The target is oxygen-independent coproporphyrinogen III oxidase from Gammaproteobacteria.

Target sequence: MLRGLRLSADDALRAELIQQLMCQGRADVAALAQRHAIDFATYFHDELQALAPLCADGLADYRDGTIQATARGRPLLRLIAMCFDRYLRQPAQPAPYSRAI

Starting nanobody, numbered sequentially along the chain: DVQLVESGGGSVQAGGSLRLSCAASGRSISDYIMAWFRQAPGKEREFVVAINQRLGGTSYADSVKGRFTISVDNAKDTVYLQMNSLKPEDTAVYYCAAGGYSVGEVGDVDYWGLGTQVTVSS

In silico complex, binder last:
């Protein structure tokens, strides 16, 4: 019974994070985690693994409760933010979701 | 509507423990993010801890991490706050809170309890 509510709550959480990254080049993920009552590193374990190569390449920093694009990473904000897009990281089996559109 | 009633407040010496309860009625607590806030005299109400059963997470303010633990009993629609190693700085009115989507700030909260006083003396 809670599965539909979880998807809606997950969408809101990810939208807030992606919007901060795309609009500001940074996200206060400590505050985000507090607002949504999650443990950020645990909830986004897989997404942080996807972010790690971008951090290693000097495109983003994840420290002190903040994810921020570096000067080198700012032209690539979409790439950084897409690490957290649930739609792109979910299997597309006979899914109700539209692909590529 | 959800009605929230806190209990378990009182006076304790520094280093002591208290357990607060928040009984909910009207709707199941599993439908909400449940949280505790506190307000010390002369200060704004501040976030303490929340549990999001829908996402399976908890979030603690840095000042209470490791000392406070939130838990739930869905069968009783009750949320608990176990407070250990209490400090005089923890003295405040503690409020149970519920929010549909977020509870990180006072403005995110949909329902408030009446509050219960916790006093920690030196």
């Amino acid at each position: 019974m809670l599965r539909g509510l979880r998807l809606s709550a997950d969408d809101a959480l990810r939208a807030e994070l992606i919007q901060q990254l795309m609009c500001q080049g940074r996200a206060d993920v400590a505050a985000l985690a507090q607002r949504h009552a999650i443990d950020f590193a645990t909830y986004f374990h897989d997404e942080l693994q996807a972010l790690a190569p971008l951090c290693a390449d000097g495109l983003a920093d994840y420290r002190d409760g903040t994810i921020q694009a570096t000067a080198r990473g700012r032209p690539l904000l979409r790439l950084i933010a897409m690490c957290f897009d649930r739609y792109l990281r979910q299997p597309a089996q006979p899914a109700p979701y539209s692909r590529a559109i | 509507d959800v009605q929230l009633v806190e209990s378990g407040g009182g006076s304790v010496q520094a280093g002591g423990s208290l357990r607060l309860s928040c009984a909910a009625s009207g709707r199941s607590i599993s439908d909400y993010i449940m949280a505790w806030f506190r307000q010390a005299p002369g200060k704004e109400r501040e976030f303490v801890v929340a549990i999001n059963q829908r996402l399976g997470g908890t979030s603690y303010a840095d000042s209470v991490k490791g000392r406070f633990t939130i838990s739930v009993d869905n069968a009783k629609d009750t949320v608990y706050l176990q407070m250990n190693s209490l400090k005089p700085e923890d003295t405040a009115v503690y409020y149970c809170a519920a929010g549909g989507y977020s509870v990180g700030e006072v403005g995110d909260v949909d329902y408030w309890g009446l509050g219960t006083q916790v006093t920690v003396s030196s």

All structures and binding effects here are computed predictions that experiments have yet to test.

The starting design is the first baseline. Its L55, in CDR2, rests against target A9, D10, I38 and Y43, and its S102, in CDR3, meets target R35. Do L55F and S102E together make a better or a worse predicted binder?

Prediction: A far worse binder. The model cannot place it reliably, and this trial cannot separate the two substitutions.

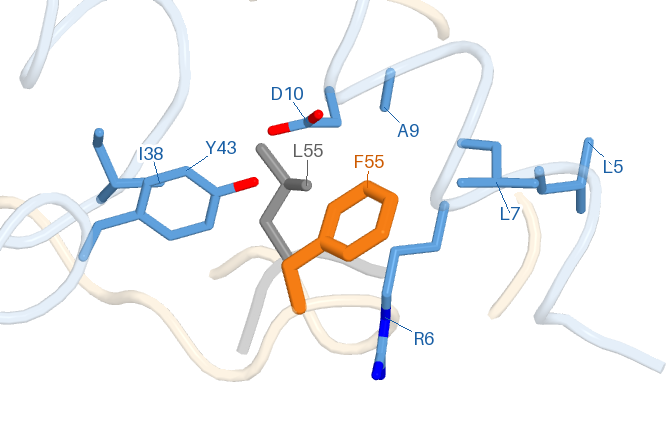
L55F is overlaid on the baseline pose near target A9, D10, I38 and Y43, with the old side chain gray, the new one orange and target residues blue. Each close-up shows one of several predicted models, with close polar atoms joined by dashes; a bond that most other predictions lack is treated as absent in the text.

Binder R54, in CDR2, touches target L5. True or false: with R54Y, the nanobody is expected to bind less well than the baseline?

Prediction: True, it binds less well. Its pose becomes uncertain; perhaps a rigid ring fits less easily here than a flexible side chain.

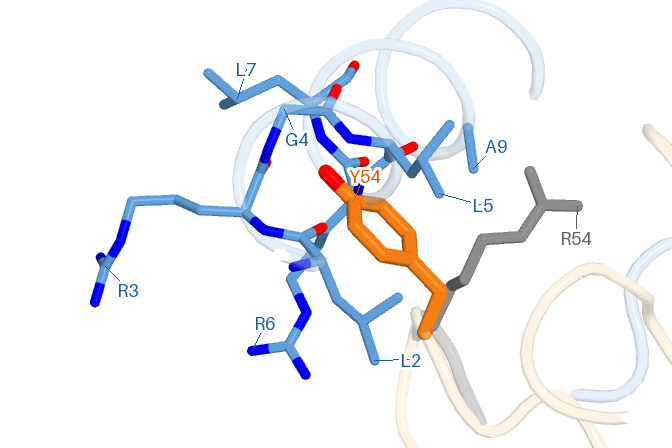
R54Y is overlaid on the baseline pose near target L5, R6 and A9.

Binder N52, also in CDR2, hydrogen-bonds to the backbone of target H36 and touches A37, while binder R54 meets target L5. Would N52M with R54F tighten or loosen the modelled grip?

Prediction: Loosen it greatly. No dependable pose emerges. Methionine cannot replace asparagine's hydrogen bond, though either substitution could be responsible.

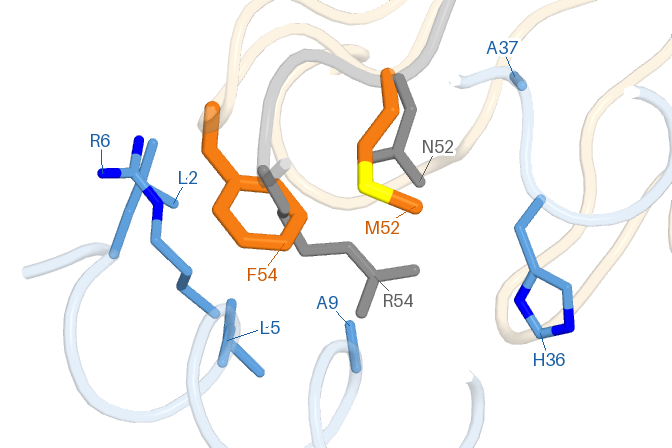
N52M and R54F are overlaid on the baseline pose near target L5, H36 and A37.

N52K alone replaces the asparagine that contacts target H36 and A37. How does its predicted affinity compare with the baseline's?

Prediction: It falls far short. There is no reliable pose to inspect, but a long, charged lysine plausibly cannot fit where a short amide reaches the target backbone.

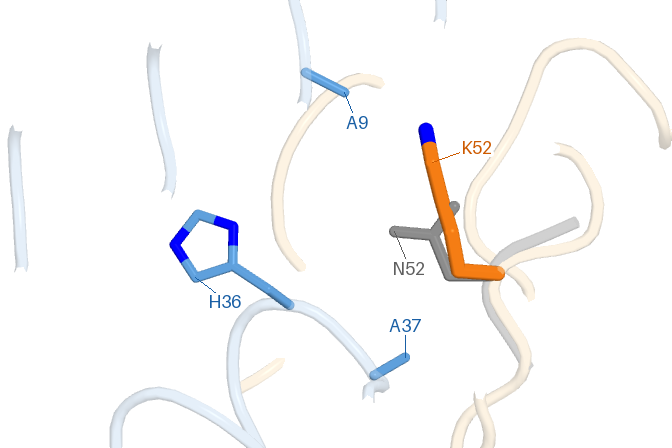
N52K is overlaid on the baseline pose near target A9, H36 and A37.

Binder S59, in CDR2, lies against target A37. Is the S59N variant a poorer predicted binder than the baseline?

Prediction: No, a better one, and it becomes the baseline. N59 touches target A33, Q34 and A37 and hydrogen-bonds to the backbone of I38. The amide appears to reach backbone that serine cannot.

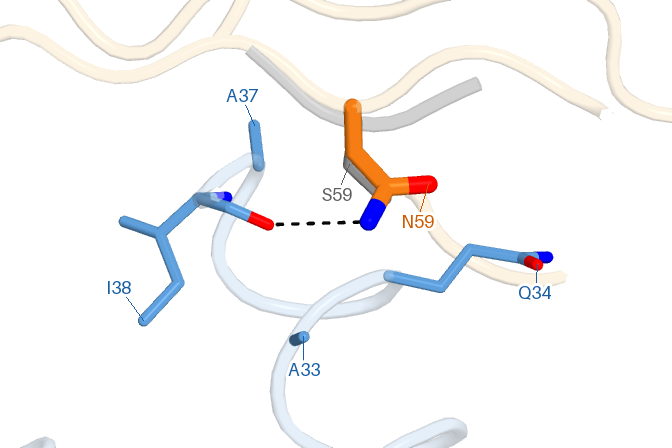
S59N is shown with target A33, Q34, A37 and I38.

Binder S102 touches target R35. Would S102T hurt the modelled grip?

Prediction: No, it would improve it, and T102 joins N59 in the baseline. Threonine contacts both R35 and H36 of the target. Elsewhere, binder N59 gains a hydrogen bond to the backbone of target A33, binder G104 forms a backbone hydrogen bond with target R35, and binder E105 settles against that arginine. The added methyl group may fill a gap and steady CDR3.

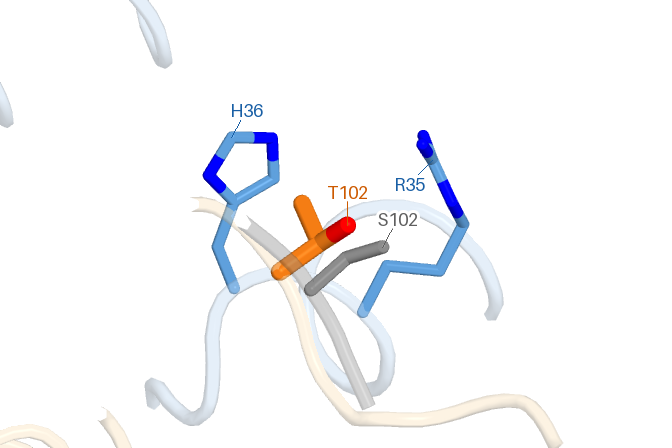
S102T is shown with target R35 and H36.

Binder L55 still sits among target A9, D10, I38 and Y43. Does L55F alone make a better or a worse predicted binder?

Prediction: A far worse binder. With no convincing pose, the likely explanation is that the ring is too bulky for this site. This substitution could account for the first trial's loss, though that does not clear S102E.

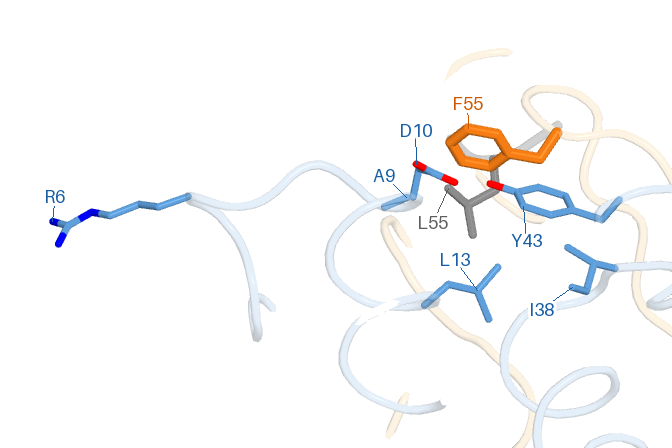
L55F is shown with target A9, D10, I38 and Y43.

Binder T102 contacts target R35 and H36. True or false: with T102D, predicted binding falls below the baseline's?

Prediction: True, it binds less well. D102 touches only target R35, and although binder I33 picks up target H36, the other contacts that arrived with threonine disappear. Shape seems to matter more here than offering the arginine an opposite charge.

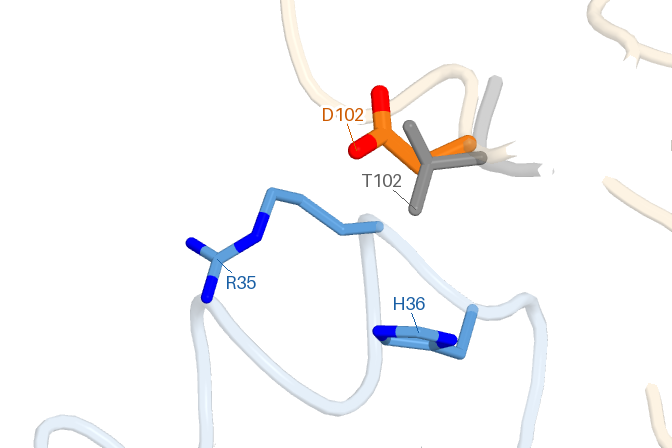
T102D is shown with target R35 and H36.

Binder A50, in CDR2, sits against target A37. Would A50W tighten or loosen the modelled grip?

Prediction: Loosen it sharply. The nanobody has no well-defined placement, probably because tryptophan needs far more room than alanine's methyl group.

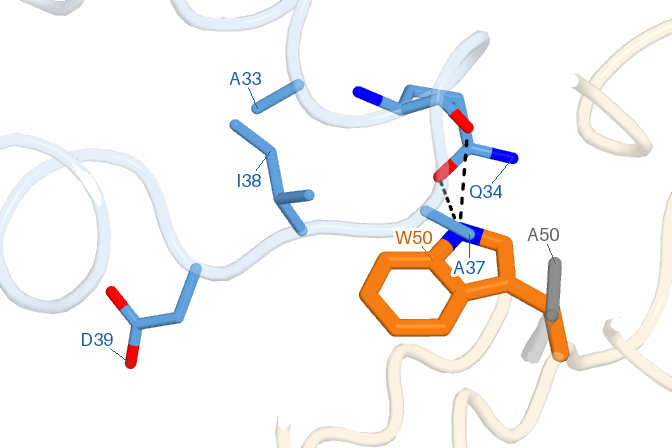
A50W is shown with target Q34, A37 and I38.

Binder N59 hydrogen-bonds to the backbone of target A33 and I38 and touches A33, Q34 and A37. How does N59D compare with the baseline in predicted affinity?

Prediction: It falls far short. D59 still touches target Q34 and A37 but loses the hydrogen bonds. Binder T58 loses its backbone bonds to target A37 and D39, and framework residue F47 leaves target Q34, although binder I33 gains target H36. Aspartate resembles asparagine in shape, so its charge and lack of a side-chain hydrogen-bond donor are the likely causes.

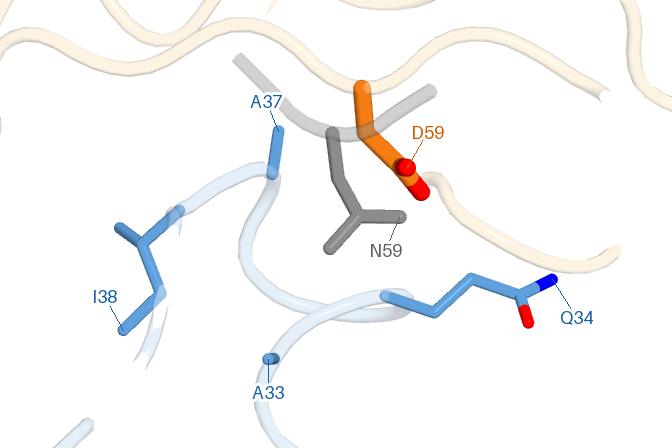
N59D is shown with target A33, Q34, A37 and I38.

Binder G104, in CDR3, uses its backbone to hydrogen-bond with target Q34 and R35. Is the G104E variant a poorer predicted binder than the baseline?

Prediction: Yes, much poorer. E104 touches both residues and forms a salt bridge with R35, but glycine's hydrogen bonds are gone. That arginine also loses its contact with binder E105 and its salt bridge with binder D108. The new charge pair apparently displaces more than it adds.

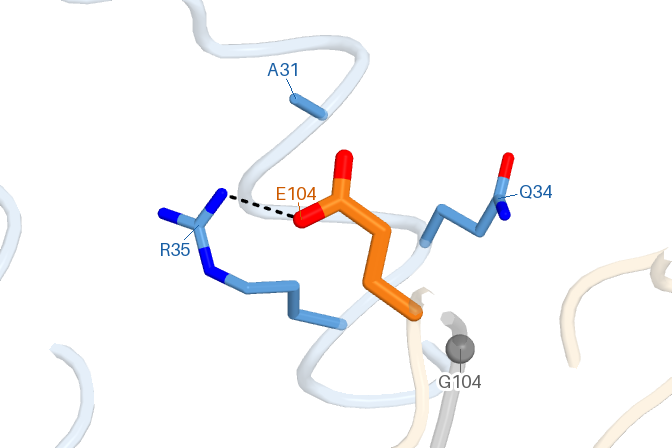
G104E is shown with target A31, Q34 and R35.

A50V puts a branched side chain where the binder's alanine meets target A37. Would it hurt the modelled grip?

Prediction: Yes, it would weaken binding severely. As with tryptophan, no trustworthy pose results, suggesting that there is little spare room here.

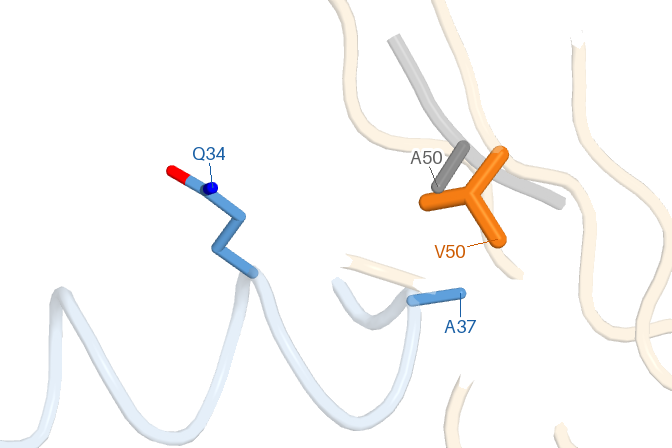
A50V is shown with target Q34 and A37.

Binder Y101, in CDR3, leans on target A12. Does Y101T make a better or a worse predicted binder?

Prediction: Neither; it stays comparable, and the baseline keeps Y101. T101 only grazes target H36, so the ring's contact with target A12 seems dispensable in this design.

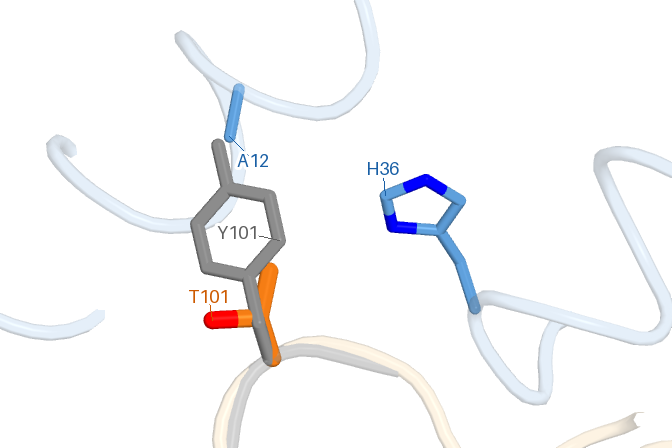
Y101T is shown with target A12 and H36.

In CDR2, binder R54 touches target L5, and binder T58 pairs its backbone with those of target A37 and D39. True or false: with R54E and T58F, predicted binding falls below the baseline's?

Prediction: False; it binds better, and both substitutions enter the baseline. E54 rests against target A9 and hydrogen-bonds to its backbone. F58 keeps the backbone bond to target A37 but not to D39. The new bond to A9 may help, but neither substitution is tested alone, so the credit cannot be assigned.

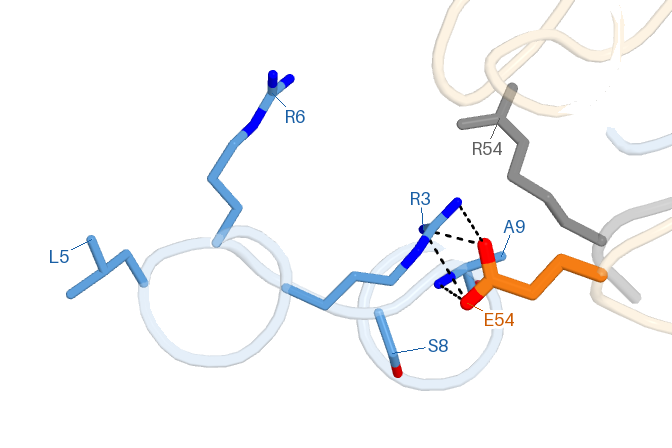
R54E is shown with target L5, S8 and A9.

Binder V103, in CDR3, makes a backbone-to-backbone hydrogen bond with target R35. Would V103I tighten or loosen the modelled grip?

Prediction: Loosen it. I103 keeps that bond, but target R35 loses its backbone bond with binder G104 and its contact with binder E105. The extra bulk may nudge the neighboring loop residues out of position.

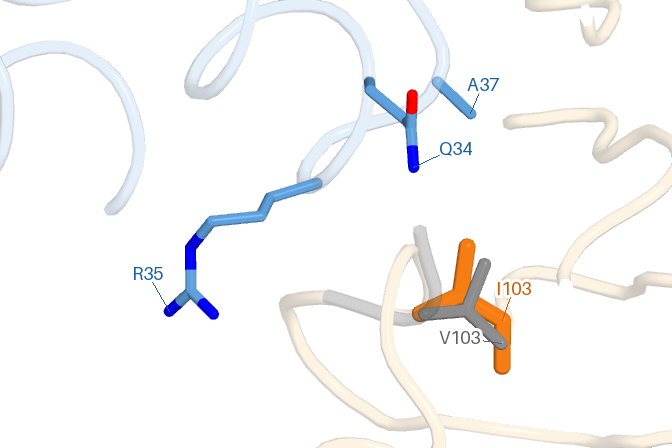
V103I is shown with target Q34, R35 and A37.

Binder L55 nestles among target A9, D10, I38 and Y43, and binder F58 bonds through its backbone to target A37. How does L55N with F58M compare with the baseline in predicted affinity?

Prediction: It falls far short. The pose is unresolved. Putting a polar amide in leucine's largely hydrophobic site is a plausible cause, but F58M may contribute.

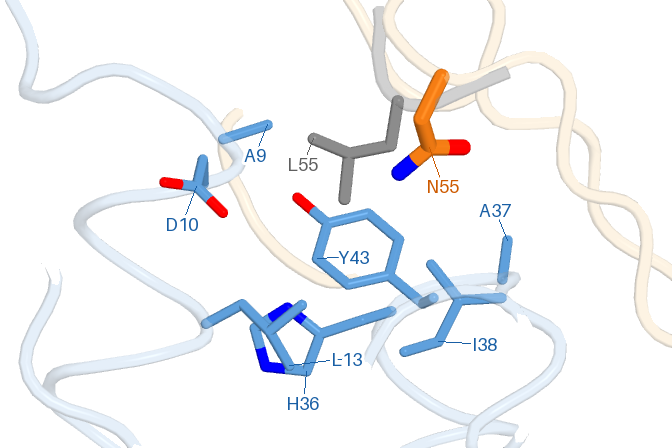
L55N is shown with target A9, D10, I38 and Y43.

The best design overall carries R54E, T58F, S59N and S102T. It has a confidently modelled interface and is predicted to bind far better than the starting nanobody.

Final sequence: DVQLVESGGGSVQAGGSLRLSCAASGRSISDYIMAWFRQAPGKEREFVVAINQELGGFNYADSVKGRFTISVDNAKDTVYLQMNSLKPEDTAVYYCAAGGYTVGEVGDVDYWGLGTQVTVSS

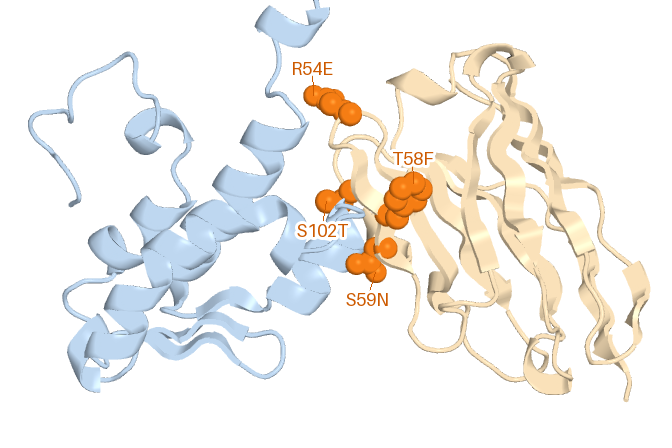
The final complex shows the target in pale blue and the binder in pale orange, with the R54E, T58F, S59N and S102T side chains as orange spheres.

The predictions favor a binder that follows the target's backbone from A33 to I38, where a helix gives way to a loop. In CDR2, that means short, neutral amides at binder positions 52 and 59 for hydrogen bonding, a small alanine at 50 against target A37, and leucine at 55 among target A9, D10, I38 and Y43. Binder E54 and F58 are favored as a pair, bonding to the target backbone at A9 and A37 respectively.

In CDR3, the predictions favor a loop fitted closely around target R35. Binder T102 contacts both that arginine and target H36, V103 and G104 supply backbone hydrogen bonds, and the acidic E105 and D108 lie against the arginine. Binder Y101 reaches target L7, A9, A12 and H36 in the final model, although threonine is tolerated there in an earlier baseline. From the framework, F47 adds a contact with target Q34.

The predictions disfavor added bulk at binder positions 50, 55 and 103, lysine at 52 and tyrosine at 54. They also disfavor acidic side chains at 59, 102 and 104: on this target, even a new salt bridge appears to be a poor trade when it disrupts established backbone hydrogen bonds and neighboring contacts.